# Reviewing a minibinder interface on a Galactobacter DinB family protein

The binder covered a face of this Galactobacter DinB family protein formed by two helical stretches, the loop between them and a loop near the N-terminus. Aromatic and aliphatic side chains lay there among arginines and aspartates.

Target sequence: MEHEPTPVPGETRDWTFVMREGCPECGWRQWPDVESLRAAWSAAAAAWPGIVTAPGAATRPKPTVWSPLEYGVHARDMIRLLGYRLEAMVSRHDPEFNNWDGDLANVVRRDWATDPRALAADVELAARQTDSVLRSLVPEQLERRGHRTDGAPFSVLTLWQYMDHDIEHHVWDVTGARVQP

Starting binder, 66 residues: QSPKSSRQEKAKEFAEFLHKNFTKDEIYALFDSEEGNKLLFKALSTGKYDESLIKKLRKSMGGKRV

The two are predicted to dock like this:
């Protein structure tokens, strides 16, 4: 009988500080130009299918820490949301986005029981769809605006940087190393 | 201070409510929708899981999915 894991304690810290200070945990900093950001984002997105299908990926290292598989579901969400939100920012005036609650999503969707091969395929599809959005951006669109429900402001470029940190950071979380662009 | 409910326990209770009223595919669709996930995140904070919430969530999906 498969045991349902305990929900992990949530992280409620506002991670927007990494945009100013860099990430003290994984070492991430904003990429200096669009080409380097694109390469980094693509490399991070591409790392996840292998991570989630690796032996032991479904095993939590501690009861309070998501498994690589569970982090992979979160990465799929962040990859997909980036594309969706950027499309909204280029087509509408200053759209509002939720502050995504990955801990709730994990519990309600029961992400610990996700099929690894299906997830890998979902990540690859989400990455292709979002890459298409990213490649369609023209320079003046990089300044289009949006904001989170808590008031945090973003441009297309700063949202891309911010969400790139999320998927890069969690590669570091589960592997101990940063992905190489 | 009132008796505390951990966020983890609230999330489990909400999950049970949602699975009683929605399929797995519908739950995924709710998270993929900005209106749906806004309602989900707000409902967790209030702890009020009733028929009114179910109706709002179904409306946010804009119809059926299979």
């Amino acid at each position: 009988m498969e045991h349902e894991p305990t929900p992990v304690p949530g992280e409620t810290r506002d991670w927007t500080f990494v945009m100013r200070e860099g990430c003290p945990e994984c070492g991430w900093r904003q990429w200096p130009d669009v080409e380097s950001l694109r390469a980094a984002w693509s490399a991070a997105a591409a790392a996840w299918p292998g991570i989630v299908t690796a032996p032991g990926a479904a095993t939590r290292p501690k009861p309070t820490v998501w498994s690589p598989l569970e982090y992979g579901v979160h990465a799929r969400d962040m990859i997909r949301l980036l594309g969706y939100r950027l499309e909204a920012m280029v087509s509408r005036h200053d759209p509002e986005f939720n502050n995504w609650d990955g801990d709730l999503a994990n519990v309600v969707r029961r992400d610990w029981a996700t099929d690894p091969r299906a997830l890998a395929a979902d990540v690859e599809l989400a990455a292709r769809q979002t890459d298409s959005v990213l490649r369609s951006l023209v320079p003046e669109q990089l300044e289009r605006r949006g904001h989170r429900t808590d008031g945090a402001p973003f441009s297309v470029l700063t949202l891309w940087q911010y969400m790139d940190h999320d998927i890069e950071h969690h590669v570091w979380d589960v592997t101990g190393a940063r992905v190489q662009p | 201070q009132s008796p505390k409910s951990s966020r983890q326990e609230k999330a489990k209770e909400f999950a049970e409510f949602l699975h009683k009223n929605f399929t797995k595919d519908e739950i995924y669709a709710l998270f993929d929708s900005e209106e749906g996930n806004k309602l989900l995140f707000k409902a967790l904070s209030t702890g009020k899981y009733d028929e009114s919430l179910i109706k709002k969530l179904r409306k946010s999906m804009g119809g059926k999915r299979v």

All structures here were modeled, and the binding outcomes are predictions drawn from them, not measurements. Each candidate was made from the reference, the best design up to that point, and compared with it.

## Helix 1 and the target's N-terminal loop

With Q8→M + D32→S + E34→D introduced, predicted affinity fell. Binder Q8 had hydrogen-bonded to the backbone of target P7, which methionine could not replicate. S32 replaced a salt bridge to target R80 with a hydrogen bond, while position 34 stayed marginal. Either weakened polar contact may have contributed.

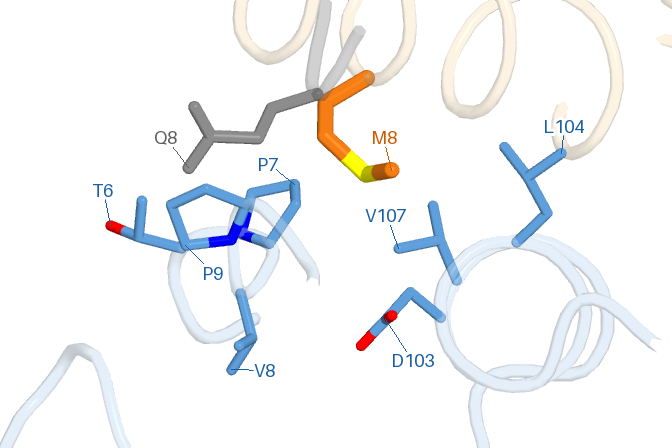
Q8→M near target P7, D103 and L104, with the old side chain gray, the new one orange and target residues blue. Each close-up shows one of several predicted models, with close polar atoms joined by dashes; only those that persist from model to model count as bonds in the text.

For predicted binding, Q8→E + Y28→K + L40→Y was very harmful. No reliable pose emerged, so the new contacts could not be read. Binder Y28 had rested against target R109, and a lysine there may have been repelled.

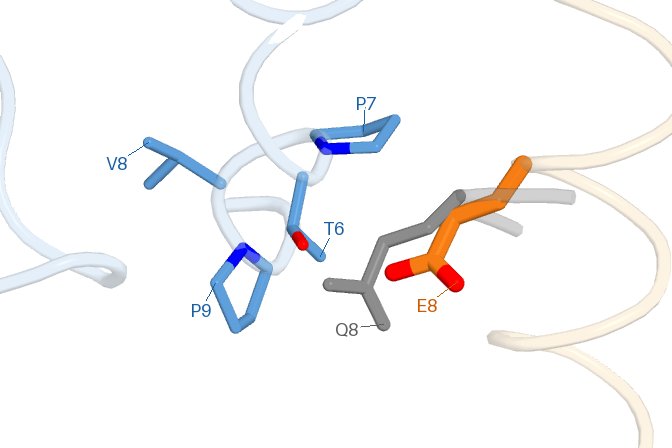
Q8→E with target T6, P7, V8 and P9.

## Helix 2 and the binder's tail

The A11→Q + D32→F variant was predicted to bind more strongly and became the reference. Binder position 11 kept its contact with target V107. F32 gave up the salt bridge but lay against target D77, R80, L81, Y84 and W100. Burying this broad, partly aromatic surface plausibly explained the gain, although neither mutation was tested alone.

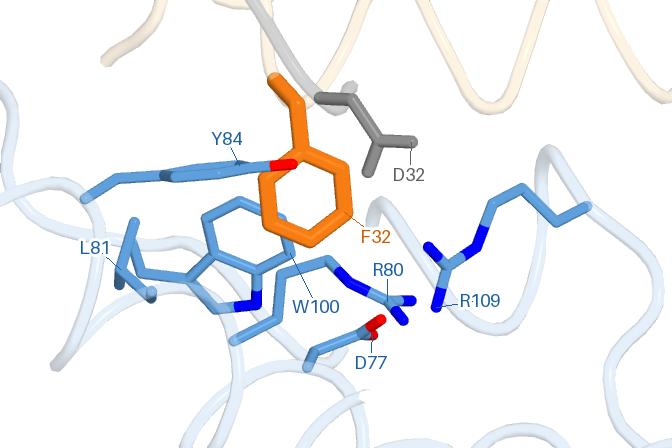
D32→F among target D77, R80, L81, Y84 and W100.

Under L18→K + R65→I, modeled binding was much worse, with no dependable pose. Binder L18 had covered target V108, and R65 had touched target Y84 and paired with E87. Placing a charge against the valine was a likely liability.

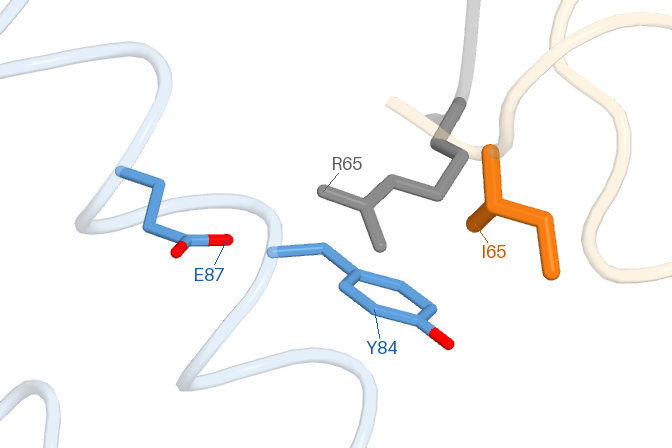
R65→I beside target Y84 and E87.

With F32→V + V66→A in place, expected affinity dropped sharply. V32 only grazed target W100, and binder A66 lost hold of target L81. Both smaller side chains apparently left hydrophobic surface uncovered.

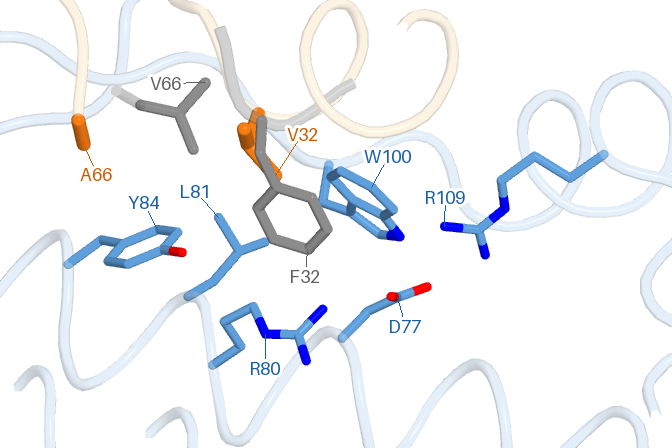
F32→V + V66→A with target R80, L81, Y84 and W100.

## The patch around target L104 and V108

F31→I + E34→D + V66→I was harmful to predicted binding. Binder F31 had spanned target W100, L104, A105, V108 and R109, and isoleucine no longer reached L104. The shorter D34 lost a salt bridge that E34 made with target R92 in this reference. I66 added contact with target W100, seemingly too little to compensate.

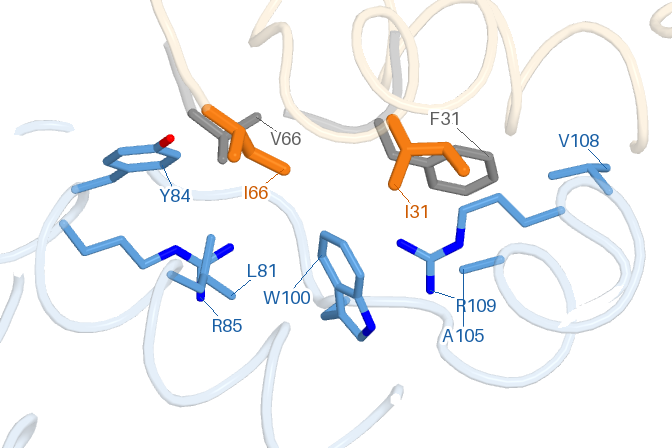
F31→I + V66→I with target L81, W100, A105, V108 and R109.

The L18→N + I27→K + F31→T variant was a far weaker binder in the prediction. T31 kept target W100 and hydrogen-bonded to R109 but abandoned L104, A105 and V108. Binder N18 and K27 both touched target V108, so polar groups now bordered a nonpolar patch, probably a poor exchange.

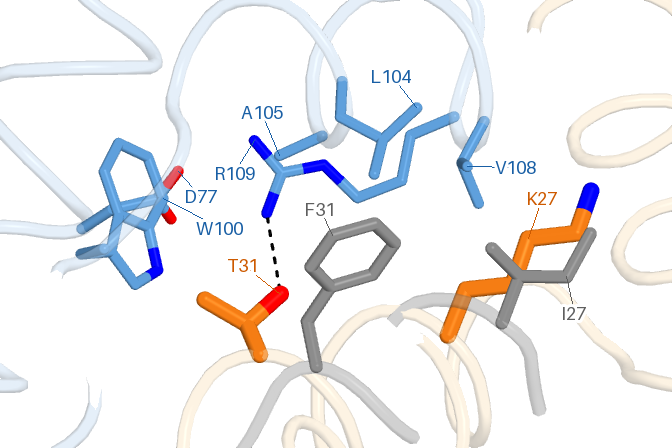
F31→T + I27→K near target W100, L104, V108 and R109.

Under H19→E + F31→L + E34→I, computed binding was far worse. Binder E19 paired with target R110 but lost histidine's hydrogen bond to the V108 backbone. L31, like isoleucine, missed target L104. Binder I34 traded the salt bridge with target R92 for a hydrogen bond from its own backbone to N98. These costs could not be separated.

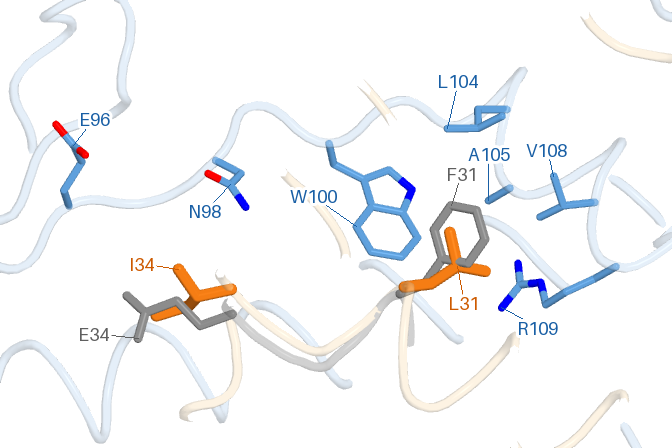
F31→L + E34→I near target N98, W100, L104 and V108.

With R7→K + L18→N + I27→R introduced, predicted affinity fell steeply. Binder K7 kept the positive charge but lost the salt bridge to target D101, suggesting that arginine's reach mattered. N18 again set an amide against target V108, and a new hydrogen bond from binder R27 to that residue's backbone did not rescue the candidate.

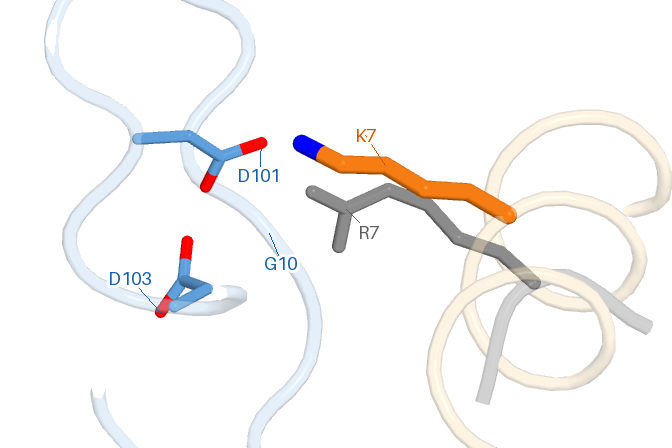
R7→K with target G10, D101 and D103.

## Helix 3 and the loop around target N98

For modeled binding, L18→V + N37→L + V66→T was detrimental. The shorter V18 still touched target V108. Binder L37 lay against target N98 and W100 without asparagine's hydrogen bond to N98, and T66 left target L81. Poorer hydrophobic coverage was one possible cause.

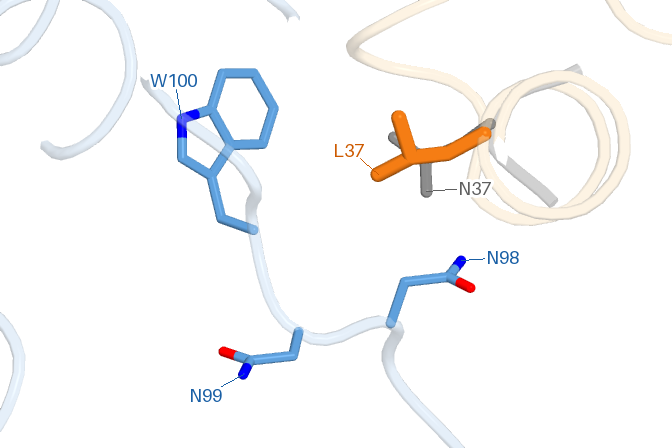
N37→L beside target N98, N99 and W100.

The N37→R + R65→N variant was predicted to bind about as well as the reference, which was retained. Binder R37 touched target W100 but sat near the like-charged R85, and N65 let go of target Y84 and E87. Neither the hydrogen bond from 37 nor the salt bridge from 65 therefore seemed essential.

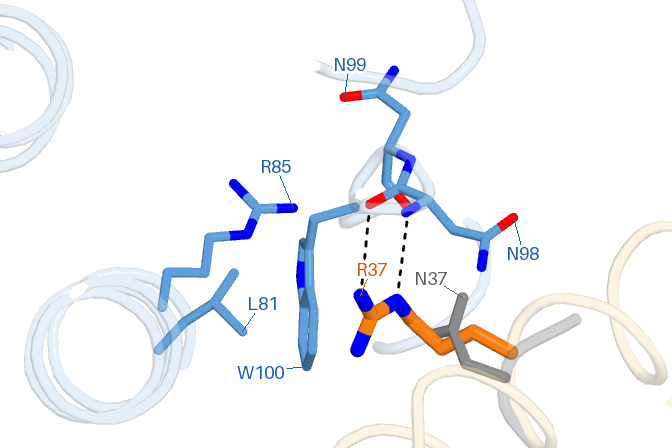
N37→R near target R85, N98 and W100.

## The target's arginines and the surrounding rim

Under Y28→D + F41→Q + R65→K, predicted binding was better, and this candidate became the reference. Binder Y28 had touched target R76 and hydrogen-bonded to R80. Aspartate formed salt bridges with R76, R80 and R109, despite the nearby acidic D77. Binder F41 had lost steady contact by this stage, whereas Q41 hydrogen-bonded to the backbone of target N99 and touched D101. K65 kept target Y84 but not E87. Charge matching and the new hydrogen bond were both plausible contributors.

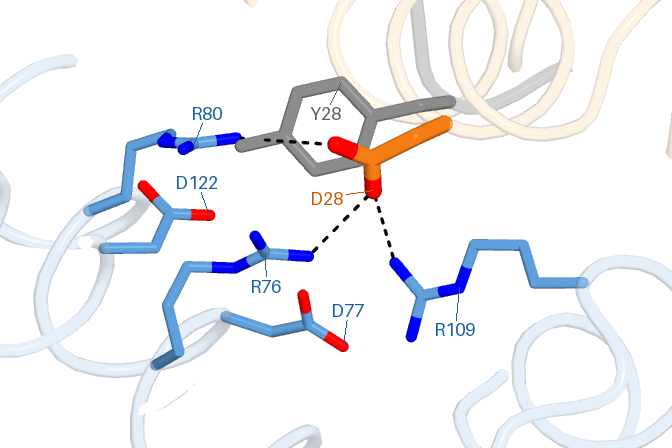
Y28→D among target R76, D77, R80 and R109.

With L18→I + L40→Y + K65→V introduced, computed affinity declined greatly. Binder I18 and V65 still touched target V108 and Y84, respectively, and Y40 leaned more fully on target L104. Elsewhere, binder K24, I27 and D28 lost contacts with target V108 or R109. Helix 2 may have shifted, but the mutated residues' own contacts did not explain the loss.

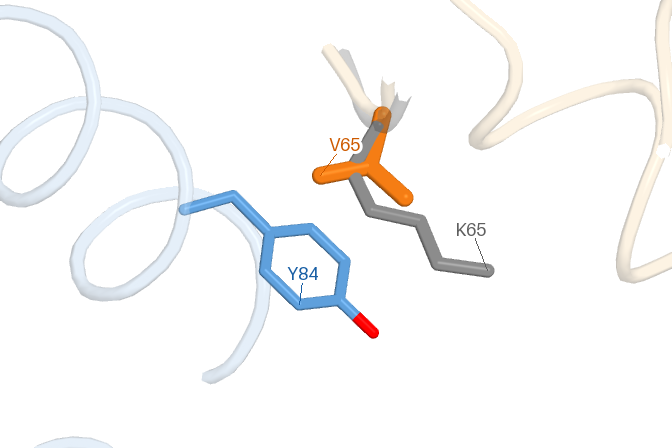
K65→V beside target Y84.

For predicted binding, K24→R + I27→L was inconsequential and was not carried forward. Binder R24 rested against target R109 instead of hydrogen-bonding to its backbone, while L27 covered target V108 as isoleucine had.

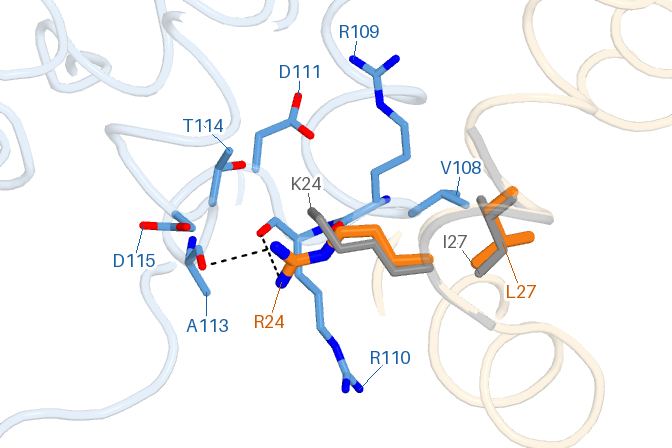
K24→R + I27→L near target V108, R109, R110 and D111.

The S5→G + I27→L variant was essentially no different from the reference in expected binding and was also set aside. Binder position 5 had no stable target contact with either residue. L27 again met target V108, suggesting that either aliphatic side chain served.

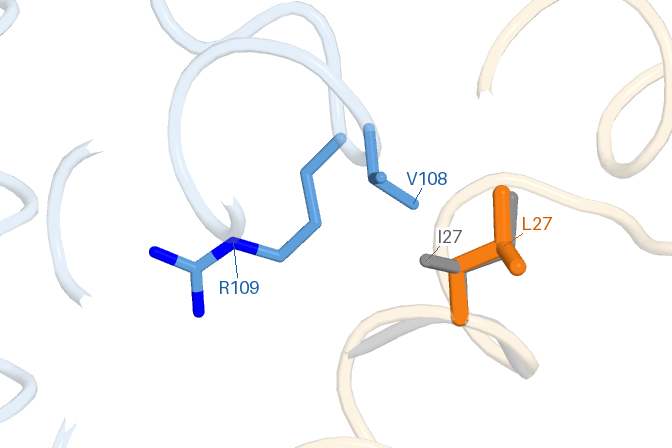
I27→L beside target V108 and R109.

Under D28→P + Q41→M, modeled binding was much worse. Binder P28 still touched target R109 but could form no salt bridges, and proline can also strain a helix. M41 stayed against target D101 without the hydrogen bond to N99. Losing these polar contacts together was the likely cause.

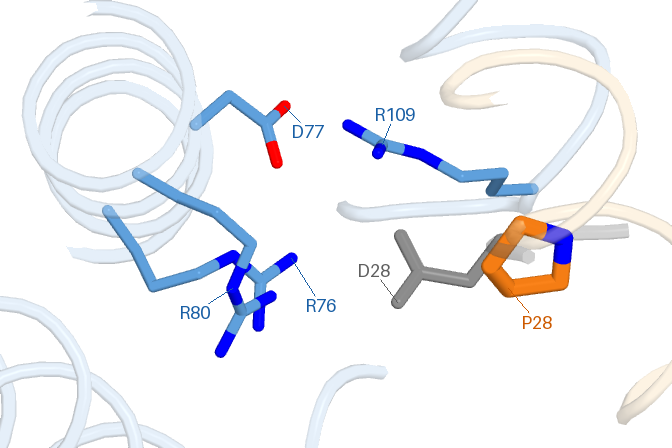
D28→P with target R76, D77, R80 and R109.

With K4→I + E26→Q introduced, predicted affinity held roughly steady, and the reference stayed. Binder I4 picked up a contact with target T6, to no evident benefit, while position 26 remained unengaged.

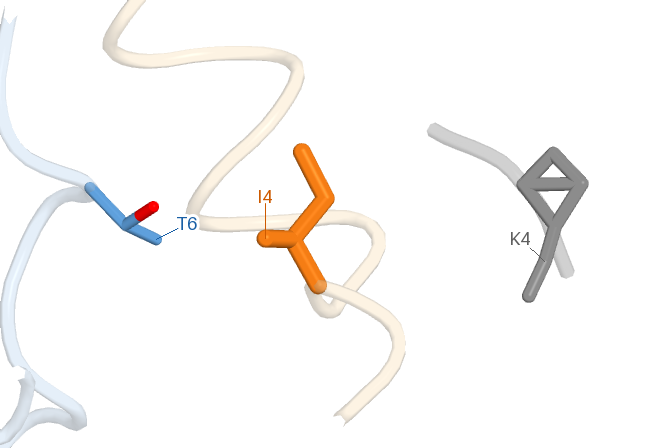
K4→I beside target T6, with the old binder laid onto the new pose.

## The interface as a whole

The best design carried A11→Q + Y28→D + D32→F + F41→Q + R65→K. It was predicted to bind far better than the starting binder, with a confidently modeled interface.

Its sequence: QSPKSSRQEKQKEFAEFLHKNFTKDEIDALFFSEEGNKLLQKALSTGKYDESLIKKLRKSMGGKKV

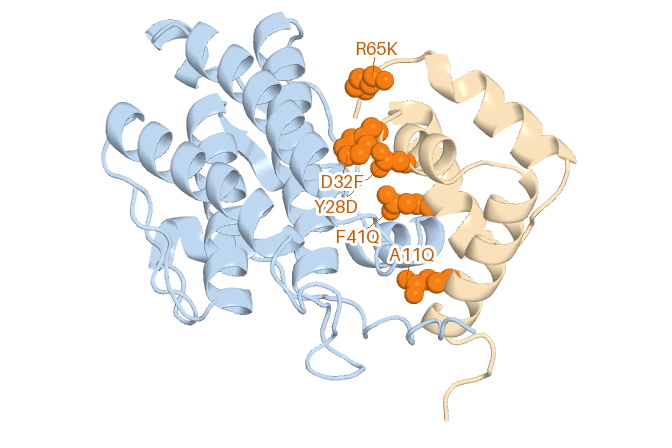
The whole final complex, with the target pale blue, the binder pale orange and side chains that differ from the start as orange spheres.

The predictions favored an aromatic center: binder F31 over target W100, L104, A105 and V108, and F32 against target R80, Y84 and W100. Around it, they favored binder L18 and isoleucine or leucine at 27 on target V108, with V66 on target L81. Every candidate that replaced L18, F31 or V66 lost ground, though always with other mutations present.

At the polar rim, the predictions favored an acid at binder 28 facing target R76, R80 and R109, and a glutamine at 41 reaching the target N99 backbone. They also supported keeping binder R7 against target D101, Q8 beside target P7 and H19 at the target V108 backbone. Binder positions 4, 5, 24 and 26 tolerated the substitutions tried.

Judging from these combined mutations, the changes to avoid in the binder were smaller side chains at 31 or 32, polar ones at 18, lysine or proline at 28, tyrosine at 40, and branched hydrophobic residues at 65.